The target is the DNA ligase LigA-related protein from Heyndrickxia sporothermodurans.

Target sequence: MKSPDEIKTLIKRRRRQLTVHSFGYYRLNDNIIDDHTFDKWSNELVQLQQEYPELAKQVELHEYFESFDGSTGFDLPTHLPWVADVWYKLKRYMKEEV

Starting nanobody, numbered sequentially along the chain: EVQLVESGGGLVQAGGSLRLSCAASGRVEALVNVGWFRQAPGKERTFVARIKWNLGSTYYADSVKGRFTISRDNAKNTVYLQMNSLKPEDTAIYYCAASLSFSSDDNYNYWGQGTQVTVSS

A model of the two together, with the target as the first chain:
């Protein structure tokens, strides 16, 4: 069984991952993960937020994700300054994987 | 929020070709998957081909690989299905479908009205 801190860490990671990869697709017409992986992350986040709503409220980006149902990534907060920085760092690292 | 309109169906002899069009309007900037499905009389609707709206990558059902080509015209917000070497078993109503989610397996939320393709022997 995961601790509350482990759950919050996973929610944070999924929120950030979905936002970063939505940036790549919608703003740059690019991706670094396959569709199945994005869909898996999206569904996991929806489940986590449904199972642990009080923990989800404590995690960053909650205001953008409280209504997130996994139906689209288009409205995620890809405009936040750190999102582009993370995308380009990930893009560089993913180039080393064949 | 997305509207899809198919055109280009008709009657063609076996071995012939047709090009279907699917014009998208509305919230097209949010599109992720656009594809074609078909339904023969008395059969279930089946997948034909899909294109990733922003990326252009394509995927085809085995039954149409090498004969059908899906493509997109960005300026017209239109997806095409070029159907070559048509067979009588390709006879069906062809539906354009679109989704806003990244999953390409299901979750097509927007559907056109369908266009009839009839392939005579």
């Amino acid at each position: 069984m995961k601790s509350p801190d482990e759950i919050k860490t996973l929610i944070k990671r999924r929120r950030r991952q979905l936002t970063v990869h939505s940036f790549g697709y919608y703003r740059l017409n690019d991706n670094i993960i396959d569709d199945h992986t994005f869909d898996k992350w999206s569904n996991e986040l929806v489940q986590l937020q449904q199972e642990y709503p009080e923990l989800a409220k404590q995690v960053e980006l909650h205001e953008y994700f409280e209504s997130f149902d996994g139906s689209t990534g288009f409205d995620l907060p890809t405009h936040l300054p750190w999102v582009a920085d993370v995308w380009y760092k990930l893009k560089r690292y993913m180039k080393e994987e064949v | 929020e997305v509207q899809l309109v198919e055109s280009g169906g008709g009657l063609v002899q076996a071995g012939g070709s047709l090009r279907l069009s699917c014009a998208a309007s509305g919230r097209v900037e949010a599109l992720v998957n656009v594809g074609w499905f078909r339904q023969a009389p008395g059969k279930e609707r089946t997948f034909v081909a899909r294109i990733k709206w922003n990326l252009g990558s394509t995927y085809y059902a085995d039954s149409v690989k090498g004969r059908f080509t899906i493509s997109r015209d960005n300026a017209k917000n239109t997806v095409y299905l070029q159907m070559n070497s048509l067979k009588p078993e390709d006879t069906a109503i062809y539906y354009c479908a679109a989704s806003l989610s990244f999953s390409s397996d299901d979750n097509y939320n927007y559907w056109g009205q369908g266009t009839q393709v009839t392939v005579s022997s």

All structures and binding outcomes here are predictions from modelled complexes, not measurements.

Would Ser101Arg, replacing a binder CDR3 serine that only grazes target Ser71, make predicted binding worse or better? Better, and this candidate becomes the running best. The arginine forms a salt bridge with target Asp39, lies against Ser71, and hydrogen-bonds to Asn43 and the Gly70 backbone. Its reach and positive charge probably suit this acidic, polar patch.

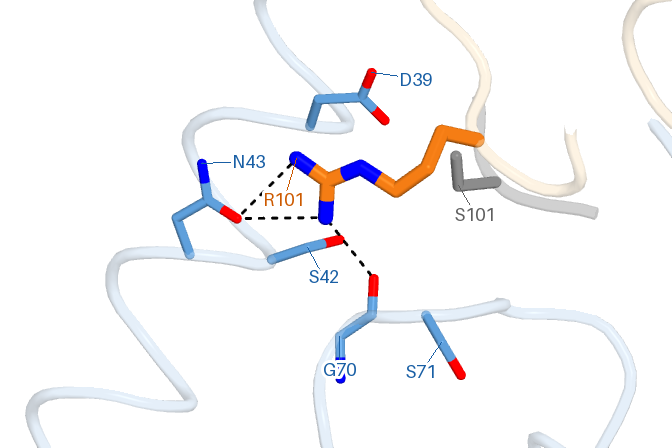
Ser101Arg, with the old side chain gray, the new one orange, and target Asp39, Ser42, Asn43, Gly70 and Ser71 blue. In every panel, a dashed line is a polar contact in that particular model; the description keeps to bonds found in a majority of the models.

Binder Leu55 rests against target Tyr25, Asn29 and Asp30, while binder Ser103 meets target Asp35, His36 and Asp39. How do Leu55Val and Ser103Arg together alter recognition? Predicted recognition worsens. Valine reaches only Tyr25, arginine merely brushes the target, and neighbouring CDR3 contacts disappear. Either substitution could be responsible.

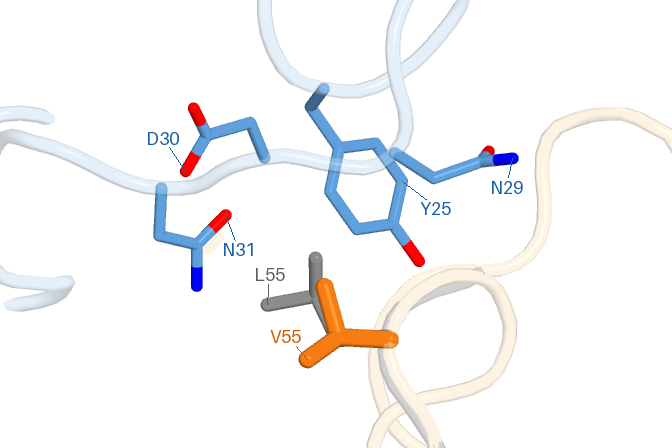
Leu55Val beside target Tyr25, Asn29, Asp30 and Asn31.

In the binder's CDR1, Leu31 hydrogen-bonds through its backbone to target Tyr25, and Val32 nestles against target Tyr25 and Tyr26. Do Leu31Met and Val32Leu compromise binding relative to the running best? Yes, predicted binding suffers greatly. No reliable bound arrangement emerges, so contacts cannot reveal the cause.

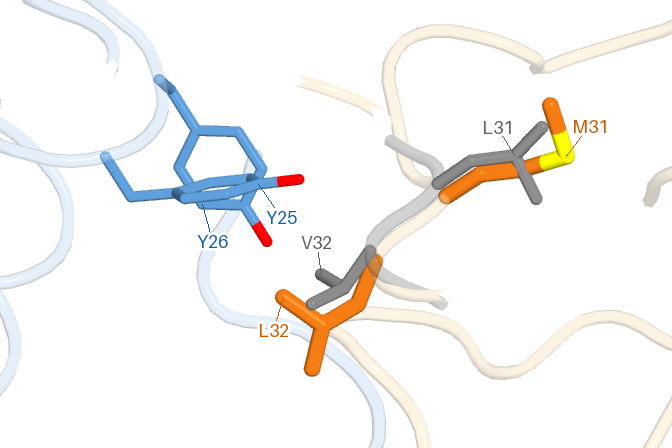
Leu31Met and Val32Leu, overlaid on the earlier pose, with target Tyr25 and Tyr26.

Would Val32Asp alone, at that same contact with the target's two tyrosines, make the binder worse or better? Far worse, by prediction, and its placement becomes uncertain. Burying a charge against aromatic rings is probably costly.

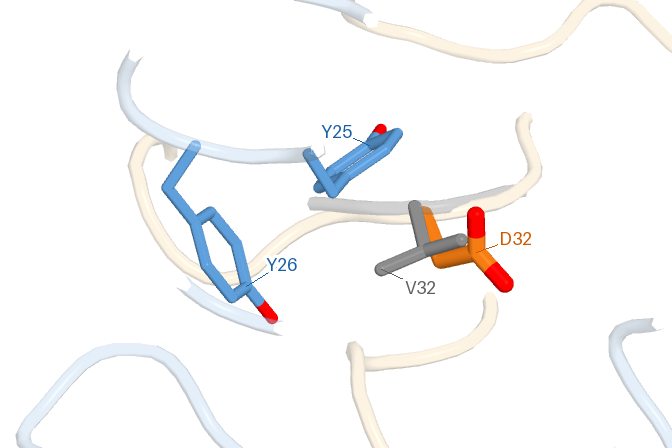
Val32Asp, overlaid on the earlier pose, with target Tyr25 and Tyr26.

Binder Asp106 sits near another negative charge, target Asp39. How does Asp106Leu alter recognition? Modelled recognition worsens. Leucine finds no lasting partner on the target, and the contacts do not explain why removing an apparent repulsion hurts.

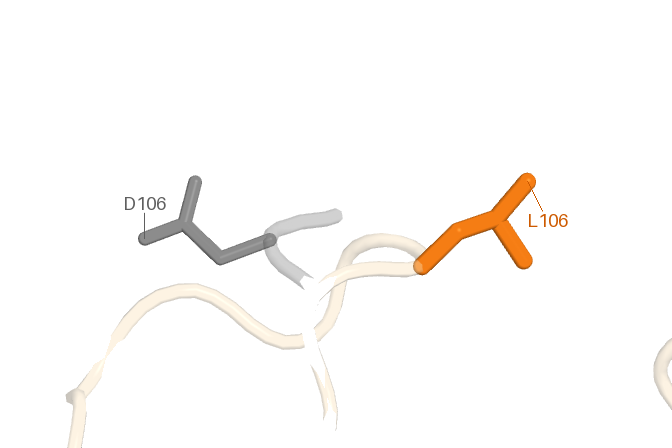
Asp106Leu, with the old binder overlaid on the new pose and no target residue near enough to draw.

Does Arg101Tyr, replacing the binder's link to target Asp39, Asn43, Gly70 and Ser71, compromise predicted binding? Yes, severely. Tyrosine keeps only the Ser71 contact, suggesting that a large neutral ring cannot replace arginine's charge and hydrogen bonds.

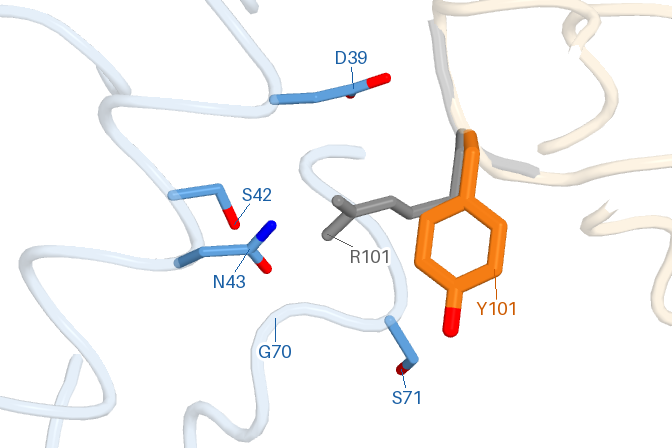
Arg101Tyr among target Asp39, Ser42, Asn43, Gly70 and Ser71.

Binder Glu29 touches target Phe74, and binder Leu55 touches target Tyr25, Asn29 and Asp30. Would Glu29Arg with Leu55Tyr make binding worse or better? Worse, in the prediction. Arginine still meets Phe74, and tyrosine keeps leucine's partners while adding hydrogen bonds to target Asp30 and Asn31. These richer contacts leave the decline unexplained.

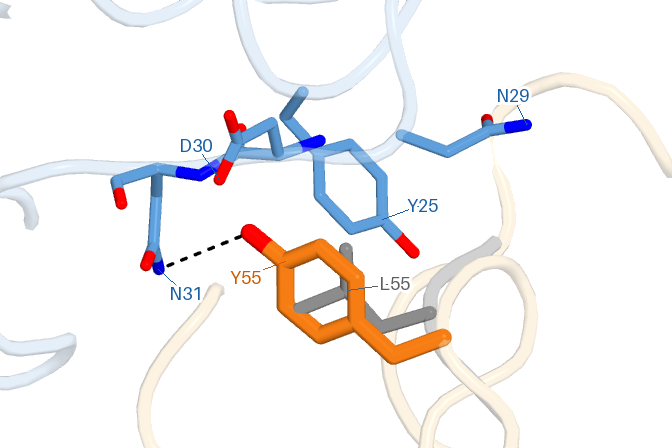
Leu55Tyr beside target Tyr25, Asn29, Asp30 and Asn31.

Binder Phe102 lies among target Tyr25, Tyr26, Asp35 and Phe38, its backbone bonded to Asp39. How does Phe102Trp alter recognition? Predicted recognition improves, and Trp102 joins Arg101 in the running best. Tryptophan reaches target His21 and now hydrogen-bonds to Tyr26. Its larger ring system probably fills this aromatic site better, while offering an NH that phenylalanine lacks.

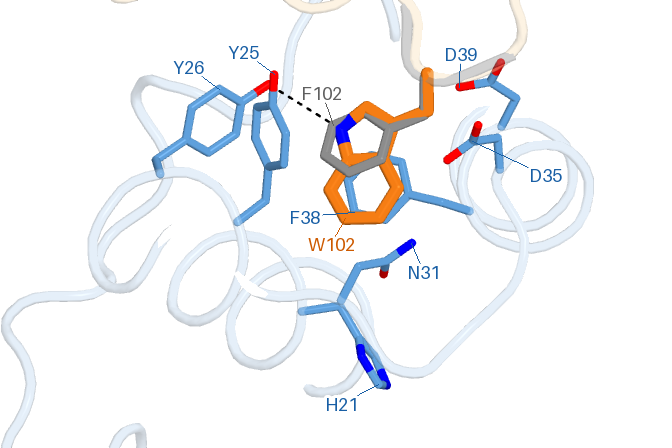
Phe102Trp among target His21, Tyr25, Tyr26, Asn31, Asp35, Phe38 and Asp39.

Asn54, in the binder's CDR2, hydrogen-bonds with target Tyr25 and Asn29. Does Asn54His compromise binding? Yes, computed binding is weaker. Histidine retains the bond to Asn29 but loses those to Tyr25, apparently with nothing to compensate.

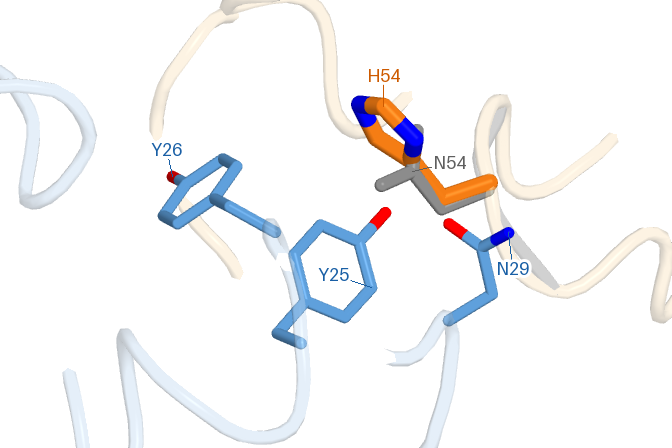
Asn54His beside target Tyr25, Tyr26 and Asn29.

Binder Ala30 touches target Phe74, while binder Asn54 bonds to target Tyr25 and Asn29. Would Ala30Ile with Asn54Phe make predicted binding worse or better? Much worse. Both new residues touch the same partners, but position 54's hydrogen bonds vanish, as does binder Trp102's bond to target Tyr26. Lost polar contacts and added bulk may both contribute.

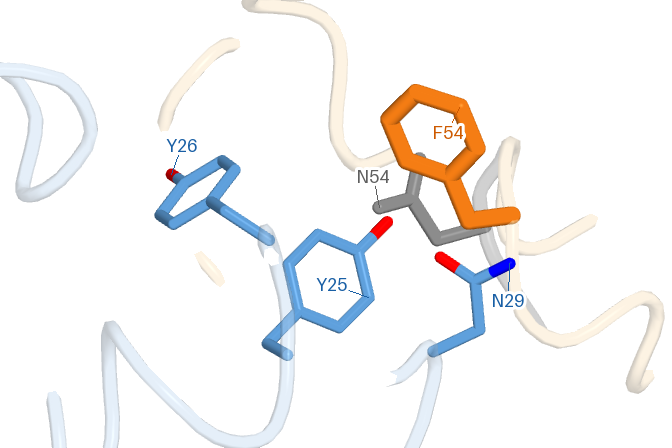
Asn54Phe beside target Tyr25, Tyr26 and Asn29.

How does recognition change with Asn54Thr, at the contact with target Tyr25 and Asn29, plus Ser103Arg, at the contact with target Asp35 and Asp39? It is predicted to worsen sharply. The binder cannot be placed dependably. Ser103Arg now appears in two poorer candidates, which casts suspicion on it without isolating its effect.

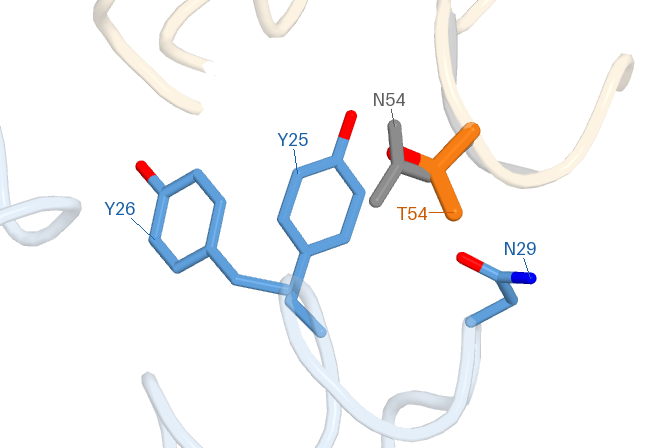
Asn54Thr, overlaid on the earlier pose, with target Tyr25, Tyr26 and Asn29.

Does Val32Ile, adding one carbon where the binder meets target Tyr25 and Tyr26, compromise binding? Yes, predicted binding declines. Isoleucine touches both tyrosines, but binder Trp102 loses its hydrogen bond to Tyr26 while gaining contact with target Asn31. The extra bulk may disturb a closely fitted cluster.

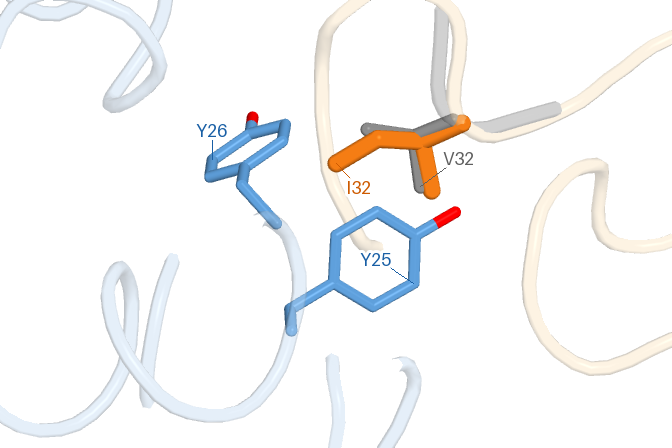
Val32Ile against target Tyr25 and Tyr26.

With Trp102 now beside it, binder Arg101 still bonds to target Asp39, Asn43 and Gly70. Would Arg101Tyr make this binder worse or better? Far worse again, by prediction. This time no trustworthy complex emerges, suggesting that tryptophan cannot make up for losing arginine.

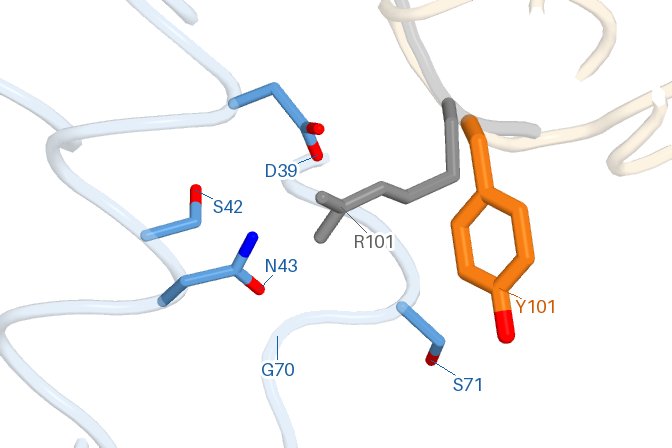
Arg101Tyr with target Asp39, Ser42, Asn43, Gly70 and Ser71.

How is recognition altered by pairing Asn54His, at target Tyr25 and Asn29, with Arg101Lys, at target Asp39, Asn43 and Gly70? Modelled recognition deteriorates greatly. Histidine again loses the Tyr25 hydrogen bonds, and lysine, though positive, makes neither the Asp39 salt bridge nor the Asn43 bond. Since Asn54His alone costs less, arginine's branched head probably matters beyond its charge.

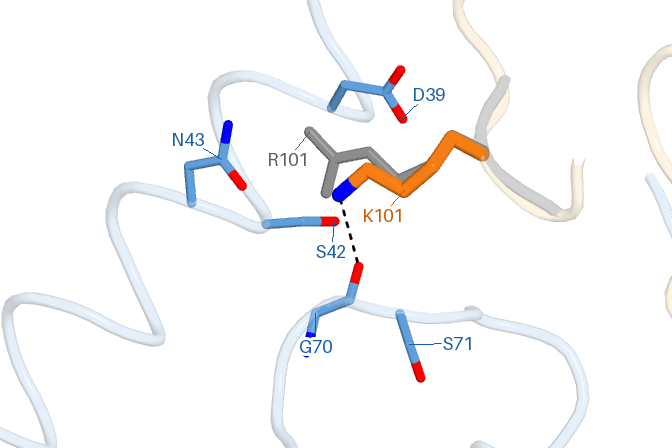
Arg101Lys among target Asp39, Ser42, Asn43, Gly70 and Ser71.

Does Ala30Phe, enlarging the binder residue that rests on target Phe74, compromise predicted binding? Yes, by a wide margin. The ring gains no new partner, and binder Trp102 loses its hydrogen bond to target Tyr26. The candidate containing Ala30Ile shows the same loss, so bulk here may shift the surrounding fit.

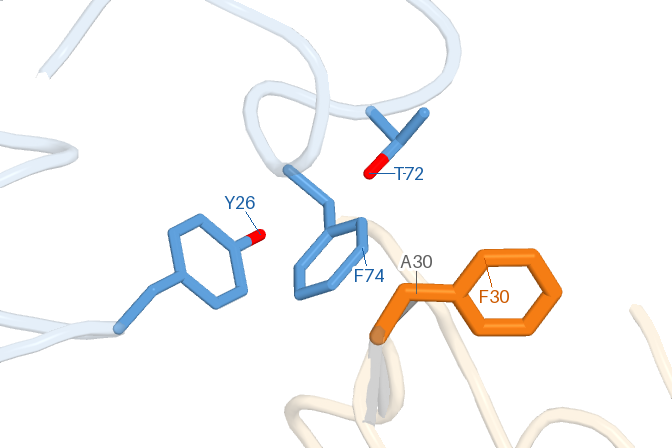
Ala30Phe near target Tyr26, Thr72 and Phe74.

Binder Leu55 meets target Tyr25, Asn29 and Asp30, and binder Arg101 holds target Asp39, Asn43 and Gly70. Would Leu55Trp with the reversion Arg101Ser make binding worse or better? It is expected to be far worse, and the bound arrangement is uncertain. Losing arginine is a likely contributor, while tryptophan's own effect remains unknown.

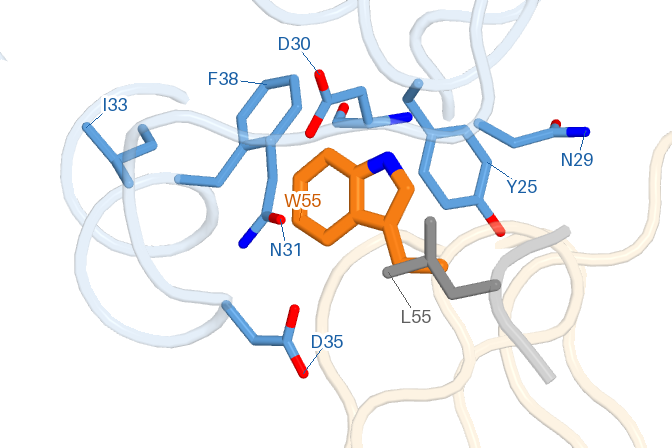
Leu55Trp with target Tyr25, Asn29, Asp30, Asn31, Ile33, Asp35 and Phe38.

Binder Lys52 lies against target Tyr25 and forms a salt bridge with target Asp35. How does Lys52Arg alter recognition? Predicted recognition becomes much worse. Arginine preserves both interactions, so the contacts offer no clear explanation, although its broader head may fit less comfortably.

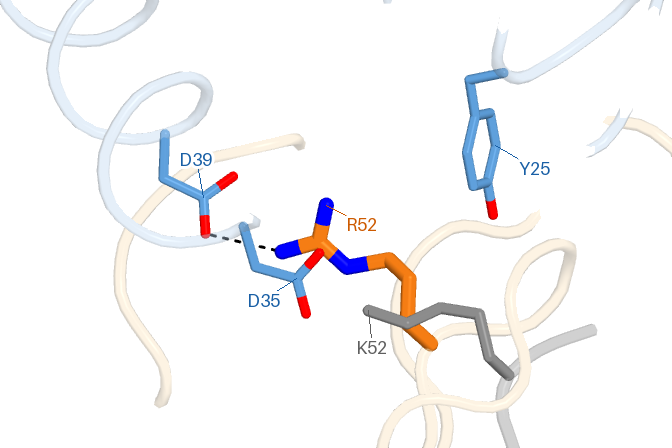
Lys52Arg near target Tyr25, Asp35 and Asp39.

Binder Asn54 bonds to target Tyr25 and Asn29, and binder Ser103 meets target Asp35 and Asp39. Do Asn54Arg and Ser103Ala compromise binding? No, they are a predicted improvement, and both enter the running best. Arginine gives up the Tyr25 hydrogen bonds, but lies against target Tyr25 and Tyr26 and bonds to Asn29 and the Tyr26 backbone. Alanine touches target His36 and keeps the backbone bond to Asp39. Arginine's reach may compensate for the lost bonds, though neither substitution can be credited alone.

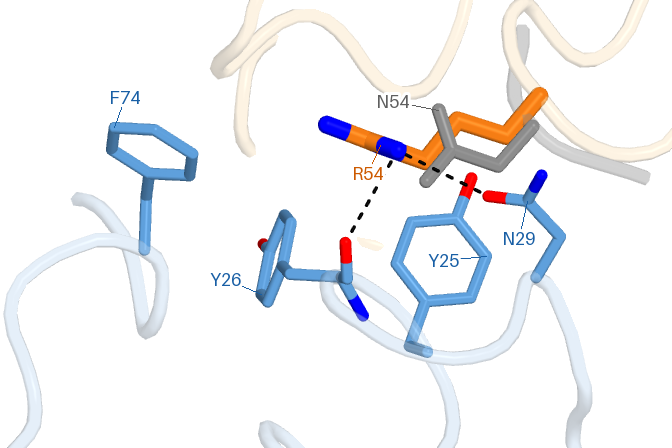
Asn54Arg with target Tyr25, Tyr26, Asn29 and Phe74.

Which design is best overall? The one carrying Asn54Arg, Ser101Arg, Phe102Trp and Ser103Ala, which has a confidently modelled interface and is predicted to bind far better than the starting nanobody.

Its sequence: EVQLVESGGGLVQAGGSLRLSCAASGRVEALVNVGWFRQAPGKERTFVARIKWRLGSTYYADSVKGRFTISRDNAKNTVYLQMNSLKPEDTAIYYCAASLRWASDDNYNYWGQGTQVTVSS

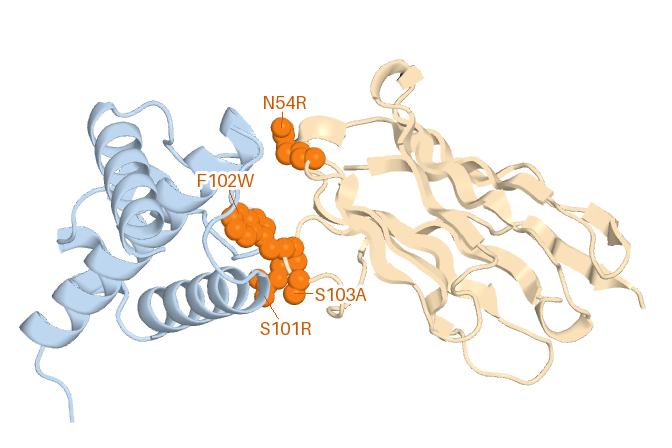
The whole final complex, with the target pale blue, the binder pale orange, and side chains that differ from the start as orange spheres.

What does this target want from a binder? The predictions favor two CDR3 anchors: arginine at 101 for target Asp39, Asn43 and Gly70, and tryptophan at 102 for the aromatic site around target His21, Tyr25, Tyr26 and Phe38. They also favor a long hydrogen-bonding arginine at binder position 54 together with a small alanine at 103.

Around these, the predictions favor keeping the binder's compact Ala30 against target Phe74, Val32 against the target tyrosines, Lys52 paired with target Asp35, and Leu55 beside target Tyr25. Binder Arg27 also keeps a salt bridge to target Asp75, though its importance is untested.

The changes to avoid in the binder are extra bulk at 30 or 32, a negative charge at 32, rings at 54, leucine at 106, replacement of Arg101 and possibly arginine at 103. In these models, lysine and arginine are not interchangeable, and additional contacts do not guarantee better binding.